Researcher: The target is small ribosomal subunit protein bS6 from unclassified Candidatus Omnitrophota.

Target sequence: MEKYEGMLIVRPRLSEEDREKITKKIEQLITQEGGKVKNFQLWGERKLAQEIKKEKKGLYYLFHFSAEPQTIDKIRKGCRLEENILRLLIVRM

Starting minibinder: QSFEELLKFMESQPVDEANLNRFKKYFKLYKKLKNGEFDEEDKKDLVGMDEDEAKETLEDMISAMQEEYEEKLSQ

Here is the predicted structure of the unmutated complex.
């Protein structure tokens, strides 16, 4: 079990309900594999260094979790088809 | 202003130590990716993420941290 930091960027004009669907999906992918999520913290709307899917800004989240290393690939695969996610970075702590 | 200057500024104004440590880690990873110096230990830190995608995402994250720091200082 290792500790990770995740940075999530989503489209900036999502409703609170739509944002919650995304964050809960990621939490479920983690817990489904025996991991534990500490929190999801909203950083706010920030500029993107490059335009992504025609967006110039994104809504940034920071989250922390523990999981087995193979869980990370499942998180990325589970998020691959999510149109509202602009970026997902997961870094081992 | 360069990221090195931002780091020095953040160290002199340690408003958010967790964010400072995060900036240091991400900036170090970004530099290694940009310079082609990314080794096997660094690959473990990115957990198999595509290197080009990681570089672009780190640029976004570093820029966001800079923007947040500048906002906190302007109060």
């Amino acid at each position: 079990m290792e500790k990770y930091e995740g940075m999530l960027i989503v489209r900036p004009r999502l409703s609170e309900e739509d944002r919650e669907k995304i964050t809960k999906k990621i939490e479920q992918l983690i817990t489904q594999e025996g991991g534990k999520v500490k929190n999801f913290q909203l950083w706010g709307e920030r500029k993107l260094a490059q335009e992504i899917k025609k967006e110039k800004k994104g809504l940034y989240y920071l989250f922390h979790f523990s999981a087995e290393p193979q869980t990370i690939d499942k998180i990325r695969k589970g998020c691959r088809l999510e149109e509202n996610i602009l970026r997902l970075l997961i870094v081992r702590m | 202003q360069s990221f090195e200057e931002l780091l020095k500024f953040m160290e002199s104004q340690p408003v958010d130590e967790a964010n400072l440590n995060r900036f240091k880690k991400y900036f170090k990873l970004y530099k290694k990716l940009k310079n082609g110096e990314f080794d096997e230990e660094d690959k473990k830190d990115l957990v198999g993420m595509d290197e080009d995608e990681a570089k672009e995402t780190l640029e976004d994250m570093i820029s966001a941290m800079q923007e947040e720091y500048e906002e906190k200082l302007s109060q």

Modeller: Every structure and every effect on binding discussed here is computed, not measured.

Researcher: Would the D45E mutant bind better or worse than the starting design, our baseline?

Modeller: Neither; it is predicted to bind about the same. In binder helix 3, Asp45 and Glu45 both make a salt bridge and a backbone-to-backbone hydrogen bond with target Arg92, so the extra length seems easily accommodated.

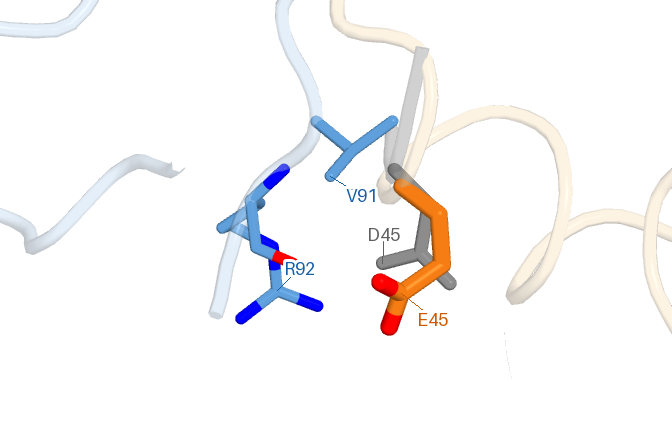
D45E beside target Val91 and Arg92, with the old side chain gray, the new one orange and target residues blue. Here and below, any dashes link polar atoms that lie close in one sampled model; only those that persist from model to model count as bonds in the text.

Researcher: Would E67Q, in helix 4, be preferred over the baseline?

Modeller: No, neither is predicted to bind better. Binder Gln67 still rests against target Arg46 and adds packing and a hydrogen bond to the backbone of target Lys47. Binder Ala64 loses touch with target Trp43, possibly offsetting that gain.

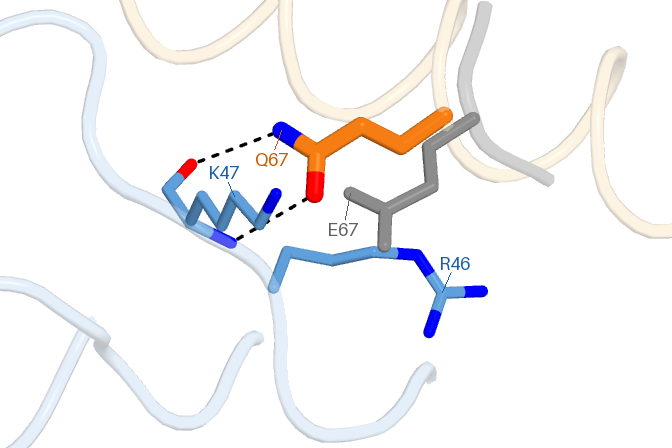
E67Q with target Arg46 and Lys47.

Researcher: Do L29A, E41Q and E71Y together reduce binding?

Modeller: Yes, predicted binding falls sharply. In the baseline, binder Glu41 and Glu71 form salt bridges with target Arg92 and Arg46 respectively, while binder Leu29 only grazes target Val91. Losing both acids may be responsible, but the mutant cannot be placed reliably and the edits are not separated.

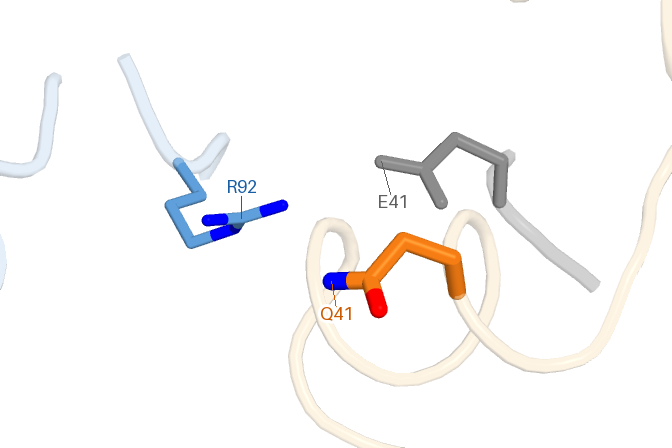
E41Q with target Arg92.

Researcher: Are R22S, E67I and E71Q likely to make the binder stickier?

Modeller: No, it is expected to be far less sticky, with no dependable bound structure. Arg22, in binder helix 2, normally pairs with target Glu5 and lies against target Trp43 and Leu62, while binder Glu67 and Glu71 meet target Arg46. Removing complementary charges at either site could hurt.

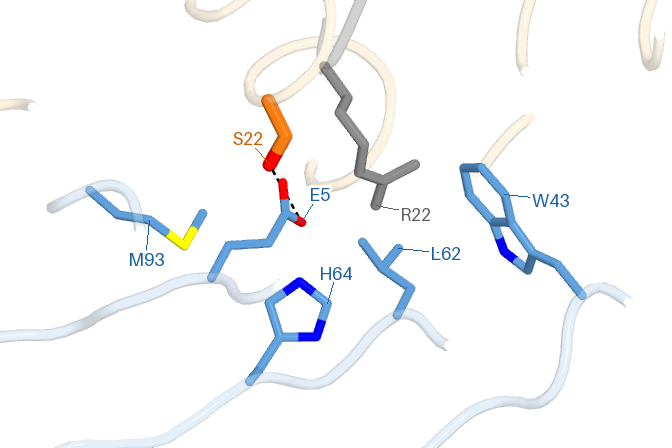
R22S with target Glu5, Trp43 and Leu62.

Researcher: Would R22Q alone bind better or worse than the baseline?

Modeller: Far worse in the prediction, and its position on the target is uncertain. Glutamine is shorter and neutral, which suggests the binder needs arginine's charge for target Glu5, its reach across the neighbouring hydrophobic residues, or both.

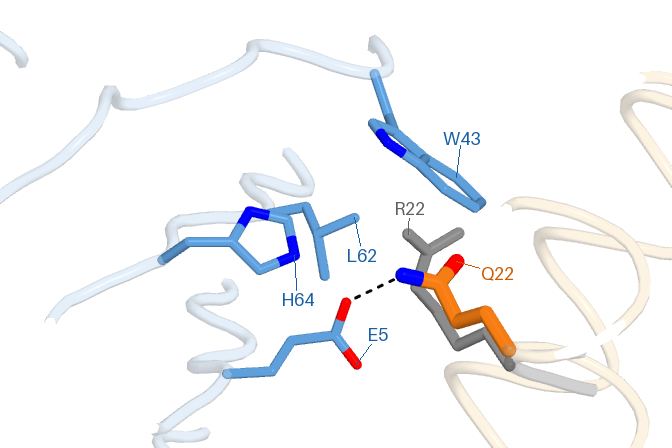
R22Q with target Glu5, Trp43, Leu62 and His64.

Researcher: Would K44D, in helix 3, be preferred for engaging the target?

Modeller: No, predicted binding is about level. Binder residue 44 only brushes target Arg92 as either lysine or aspartate, probably too lightly for the charge reversal to matter.

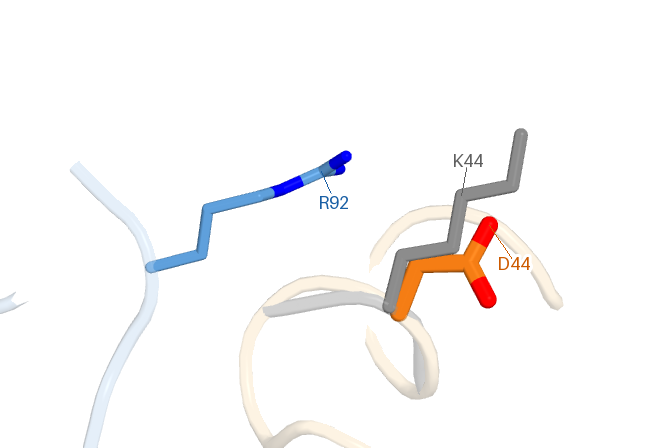
K44D with target Arg92.

Researcher: Does M49N, in the loop after helix 3, reduce binding?

Modeller: No, modelled binding holds. Binder Met49 leans on target Arg76 and Leu89. Asparagine keeps the leucine contact and hydrogen-bonds to target Arg76 and the backbone of target Ile90, so polar bonds appear to compensate for the smaller side chain.

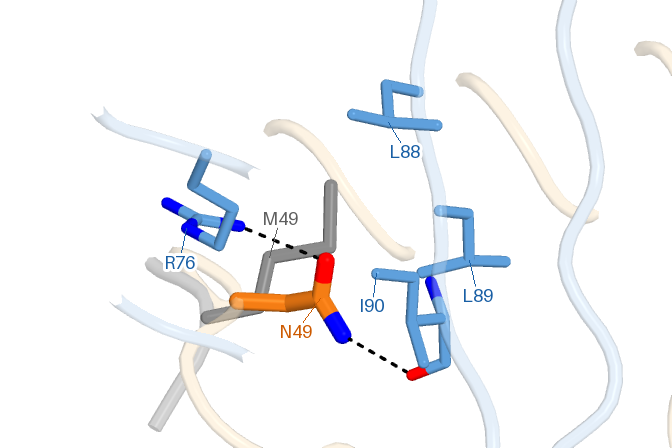
M49N with target Arg76, Leu89 and Ile90.

Researcher: Is combining Y26K, D45M and E53W likely to make it stickier?

Modeller: No, it is predicted to be much less sticky, and no trustworthy complex emerges. Binder Tyr26 ordinarily hydrogen-bonds to target Glu5 and covers target Met7 and Val91. Binder Asp45 pairs with target Arg92, whereas binder Glu53 hardly reaches target Arg87. The lost ring and salt bridge are plausible causes, though neither is isolated.

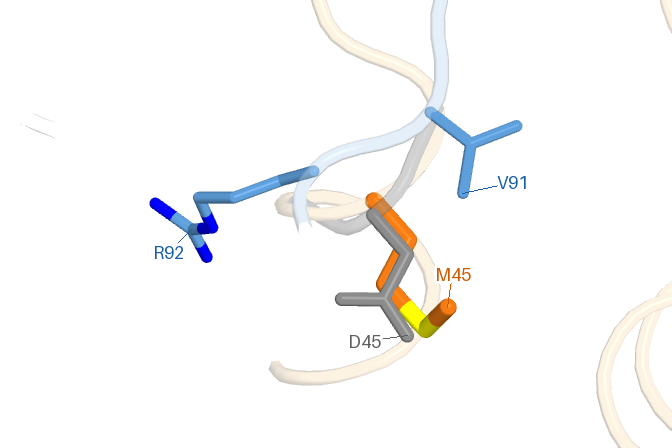
D45M with target Val91 and Arg92.

Researcher: Would D60P bind better or worse than the baseline?

Modeller: Worse, by prediction, with no reliable placement. Binder Asp60 touches target Leu48, hydrogen-bonds to the backbone of target Ala49 and forms a salt bridge with target Arg87. Proline lacks that polar side chain and may also distort helix 4.

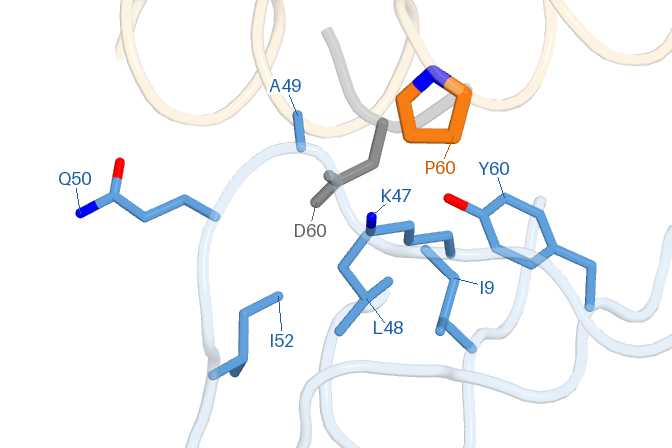
D60P with target Leu48, Ala49 and Tyr60.

Researcher: Would V47E, in the loop after helix 3, be preferred?

Modeller: Yes, it is predicted to bind better and becomes the baseline. Binder Val47 sits against target Tyr4 and Ile72, with a backbone hydrogen bond to target Arg76. Glutamate keeps all that, reaches target Pro69 and hydrogen-bonds to Tyr4. The site seems to suit a longer side chain with a polar tip.

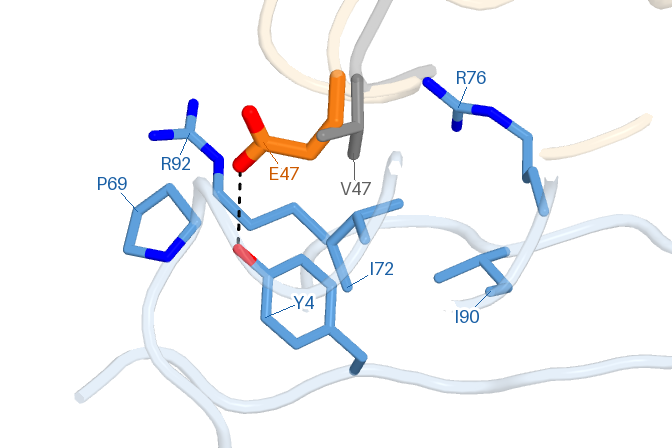
V47E with target Tyr4, Pro69, Ile72 and Arg76.

Researcher: Does adding K44D, E59R and E68R reduce binding?

Modeller: Yes, computed binding drops. Binder residue 44 loosens its contact with target Arg92, while residue 59 stays against target Ala49. Binder Arg68 meets target Trp43 but brings positive charge close to target Arg46, and binder Glu56 loses its salt bridge to target Arg87. Repulsion may contribute, but no single edit can be blamed.

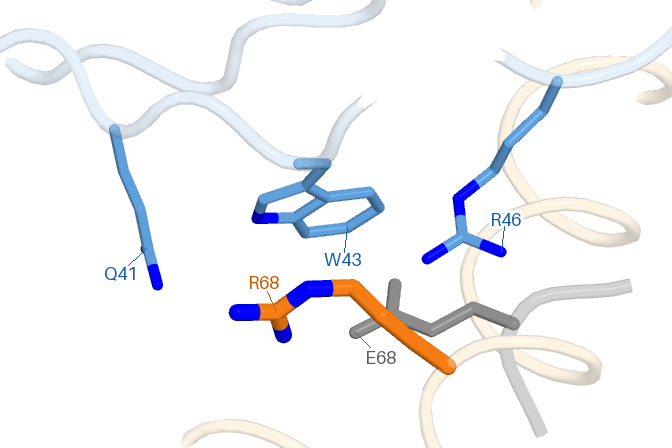
E68R with target Trp43 and Arg46.

Researcher: Is M61I, in helix 4, likely to make the binder stickier?

Modeller: Yes, it is predicted to be stickier, and it joins V47E in the baseline. Binder Met61 contacts target Met7, Ile9, Tyr60 and Leu89; isoleucine keeps only Met7 and Leu89. The contacts do not explain the gain, though a less flexible side chain might settle more readily on this hydrophobic patch.

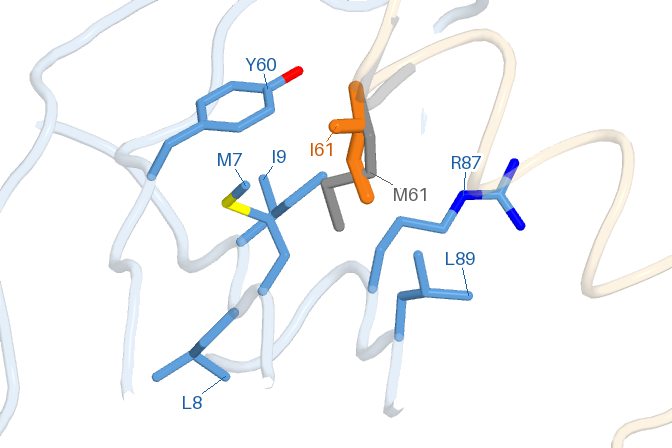
M61I with target Met7, Ile9, Tyr60 and Leu89.

Researcher: Would E68M bind better or worse than this baseline?

Modeller: Neither; the prediction is about the same. Binder Glu68, late in helix 4, lies against target Arg46. Methionine also reaches target Trp43, but that packing may merely make up for losing an acid near the arginine.

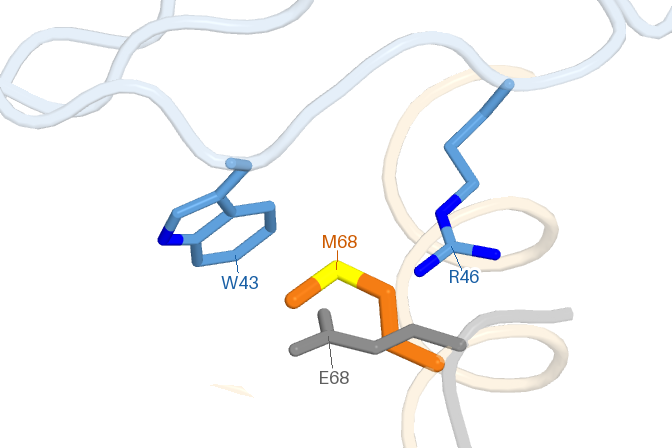
E68M with target Trp43 and Arg46.

Researcher: Would K25R, in helix 2, be preferred?

Modeller: No, neither has a predicted advantage. Both residues rest on target Val91 and hydrogen-bond to the backbone of target Arg92, so either long, basic side chain apparently serves.

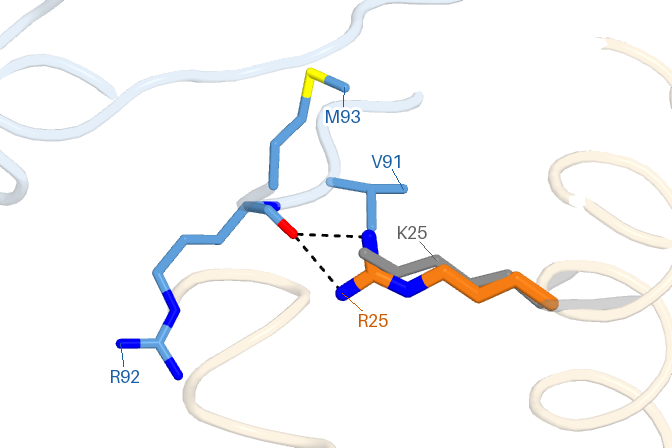
K25R with target Val91, Arg92 and Met93.

Researcher: Do D45N, E47V and I61M together reduce binding?

Modeller: Yes, the predicted loss is large. Binder Val47 gives up target Tyr4, Pro69 and the backbone bond to target Arg76. Binder Asn45 trades the salt bridge to target Arg92 for a hydrogen bond, while residue 61 keeps its partners. Undoing both earlier gains probably matters, leaving the share of D45N unclear.

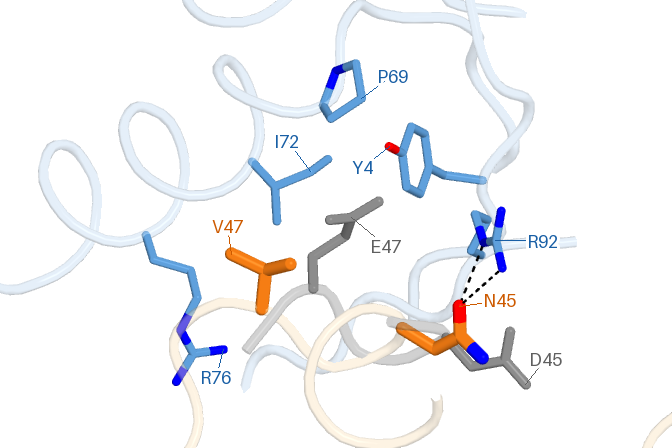
E47V and D45N with target Tyr4, Pro69, Ile72, Arg76 and Arg92.

Researcher: Is D60N likely to make the binder stickier?

Modeller: No, binding is expected to stay much the same. Binder Asn60 loses the salt bridge to target Arg87 but retains the contacts with target Leu48, Ala49 and Tyr60. The charge looks dispensable, so proline's penalty more likely came from lost hydrogen bonding or helix distortion.

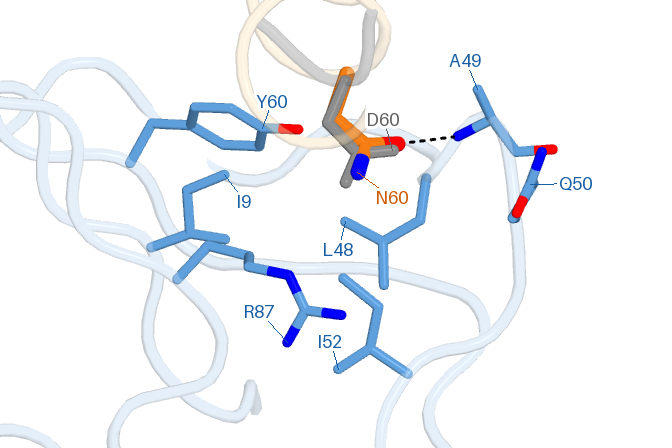
D60N with target Leu48, Ala49, Tyr60 and Arg87.

Researcher: Would a mutant with D45E, D60N and I62L bind better or worse?

Modeller: Better, according to the prediction, and all three edits are kept. Binder Glu45 holds the backbone bond to target Arg92, but the salt bridge passes to binder Glu47. Binder Asn60 again gives up only its pairing with target Arg87, and neither Ile62 nor Leu62 in helix 4 steadily touches the target. D45E and D60N each changed little alone, the former before Glu47 was present, so the credit cannot be assigned.

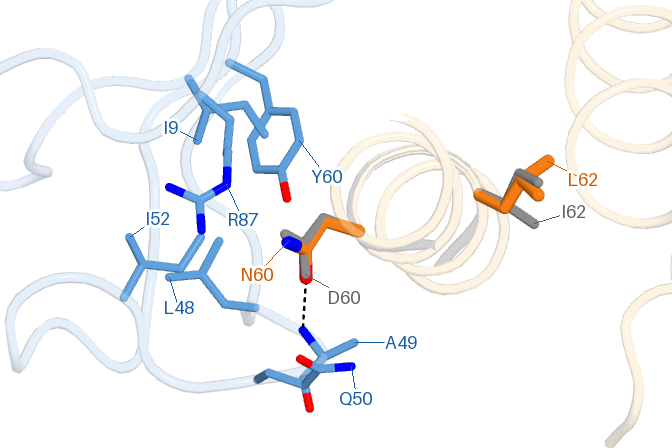
D60N and I62L with target Leu48, Ala49, Tyr60 and Arg87.

Researcher: Which design is best overall?

Modeller: The one carrying D45E, V47E, D60N, M61I and I62L. It is predicted to bind far better than the start, with a confidently modelled interface.

Final sequence: QSFEELLKFMESQPVDEANLNRFKKYFKLYKKLKNGEFDEEDKKELEGMDEDEAKETLENILSAMQEEYEEKLSQ

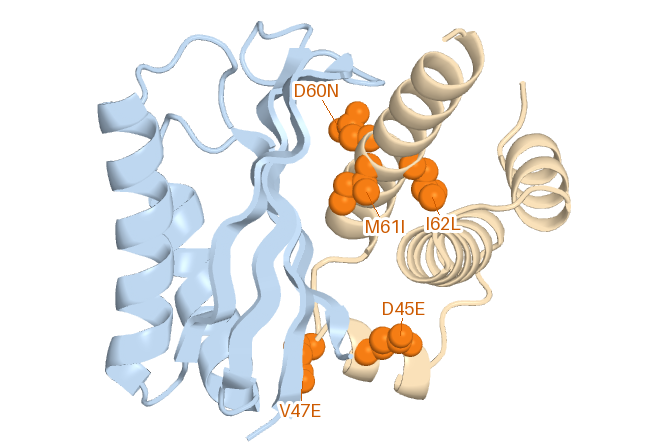
The final complex, with the target pale blue, the binder pale orange and side chains that differ from the start as orange spheres.

Researcher: What does this target want from a binder?

Modeller: The predictions favor a hydrophobic centre with polar partners around it. Binder Ile61 covers target Met7 and Leu89, with binder Tyr26, Thr57 and Leu58 also meeting that leucine. Binder Arg22 and Tyr26 engage target Glu5, and the evidence is clearest for the arginine. Glutamate at binder position 47 reaches target Tyr4 and Arg92, while binder Glu56 and Glu71 pair with target Arg87 and Arg46.

On the binder, position 60 accepts aspartate or asparagine for hydrogen bonding, 45 takes either acid, and 25 takes lysine or arginine. The predictions argue against a shorter, neutral residue at 22 or proline at 60. More tentatively, since those edits came in groups, they disfavor replacing Tyr26, removing several acids that face target arginines, or putting positive charge beside target Arg46.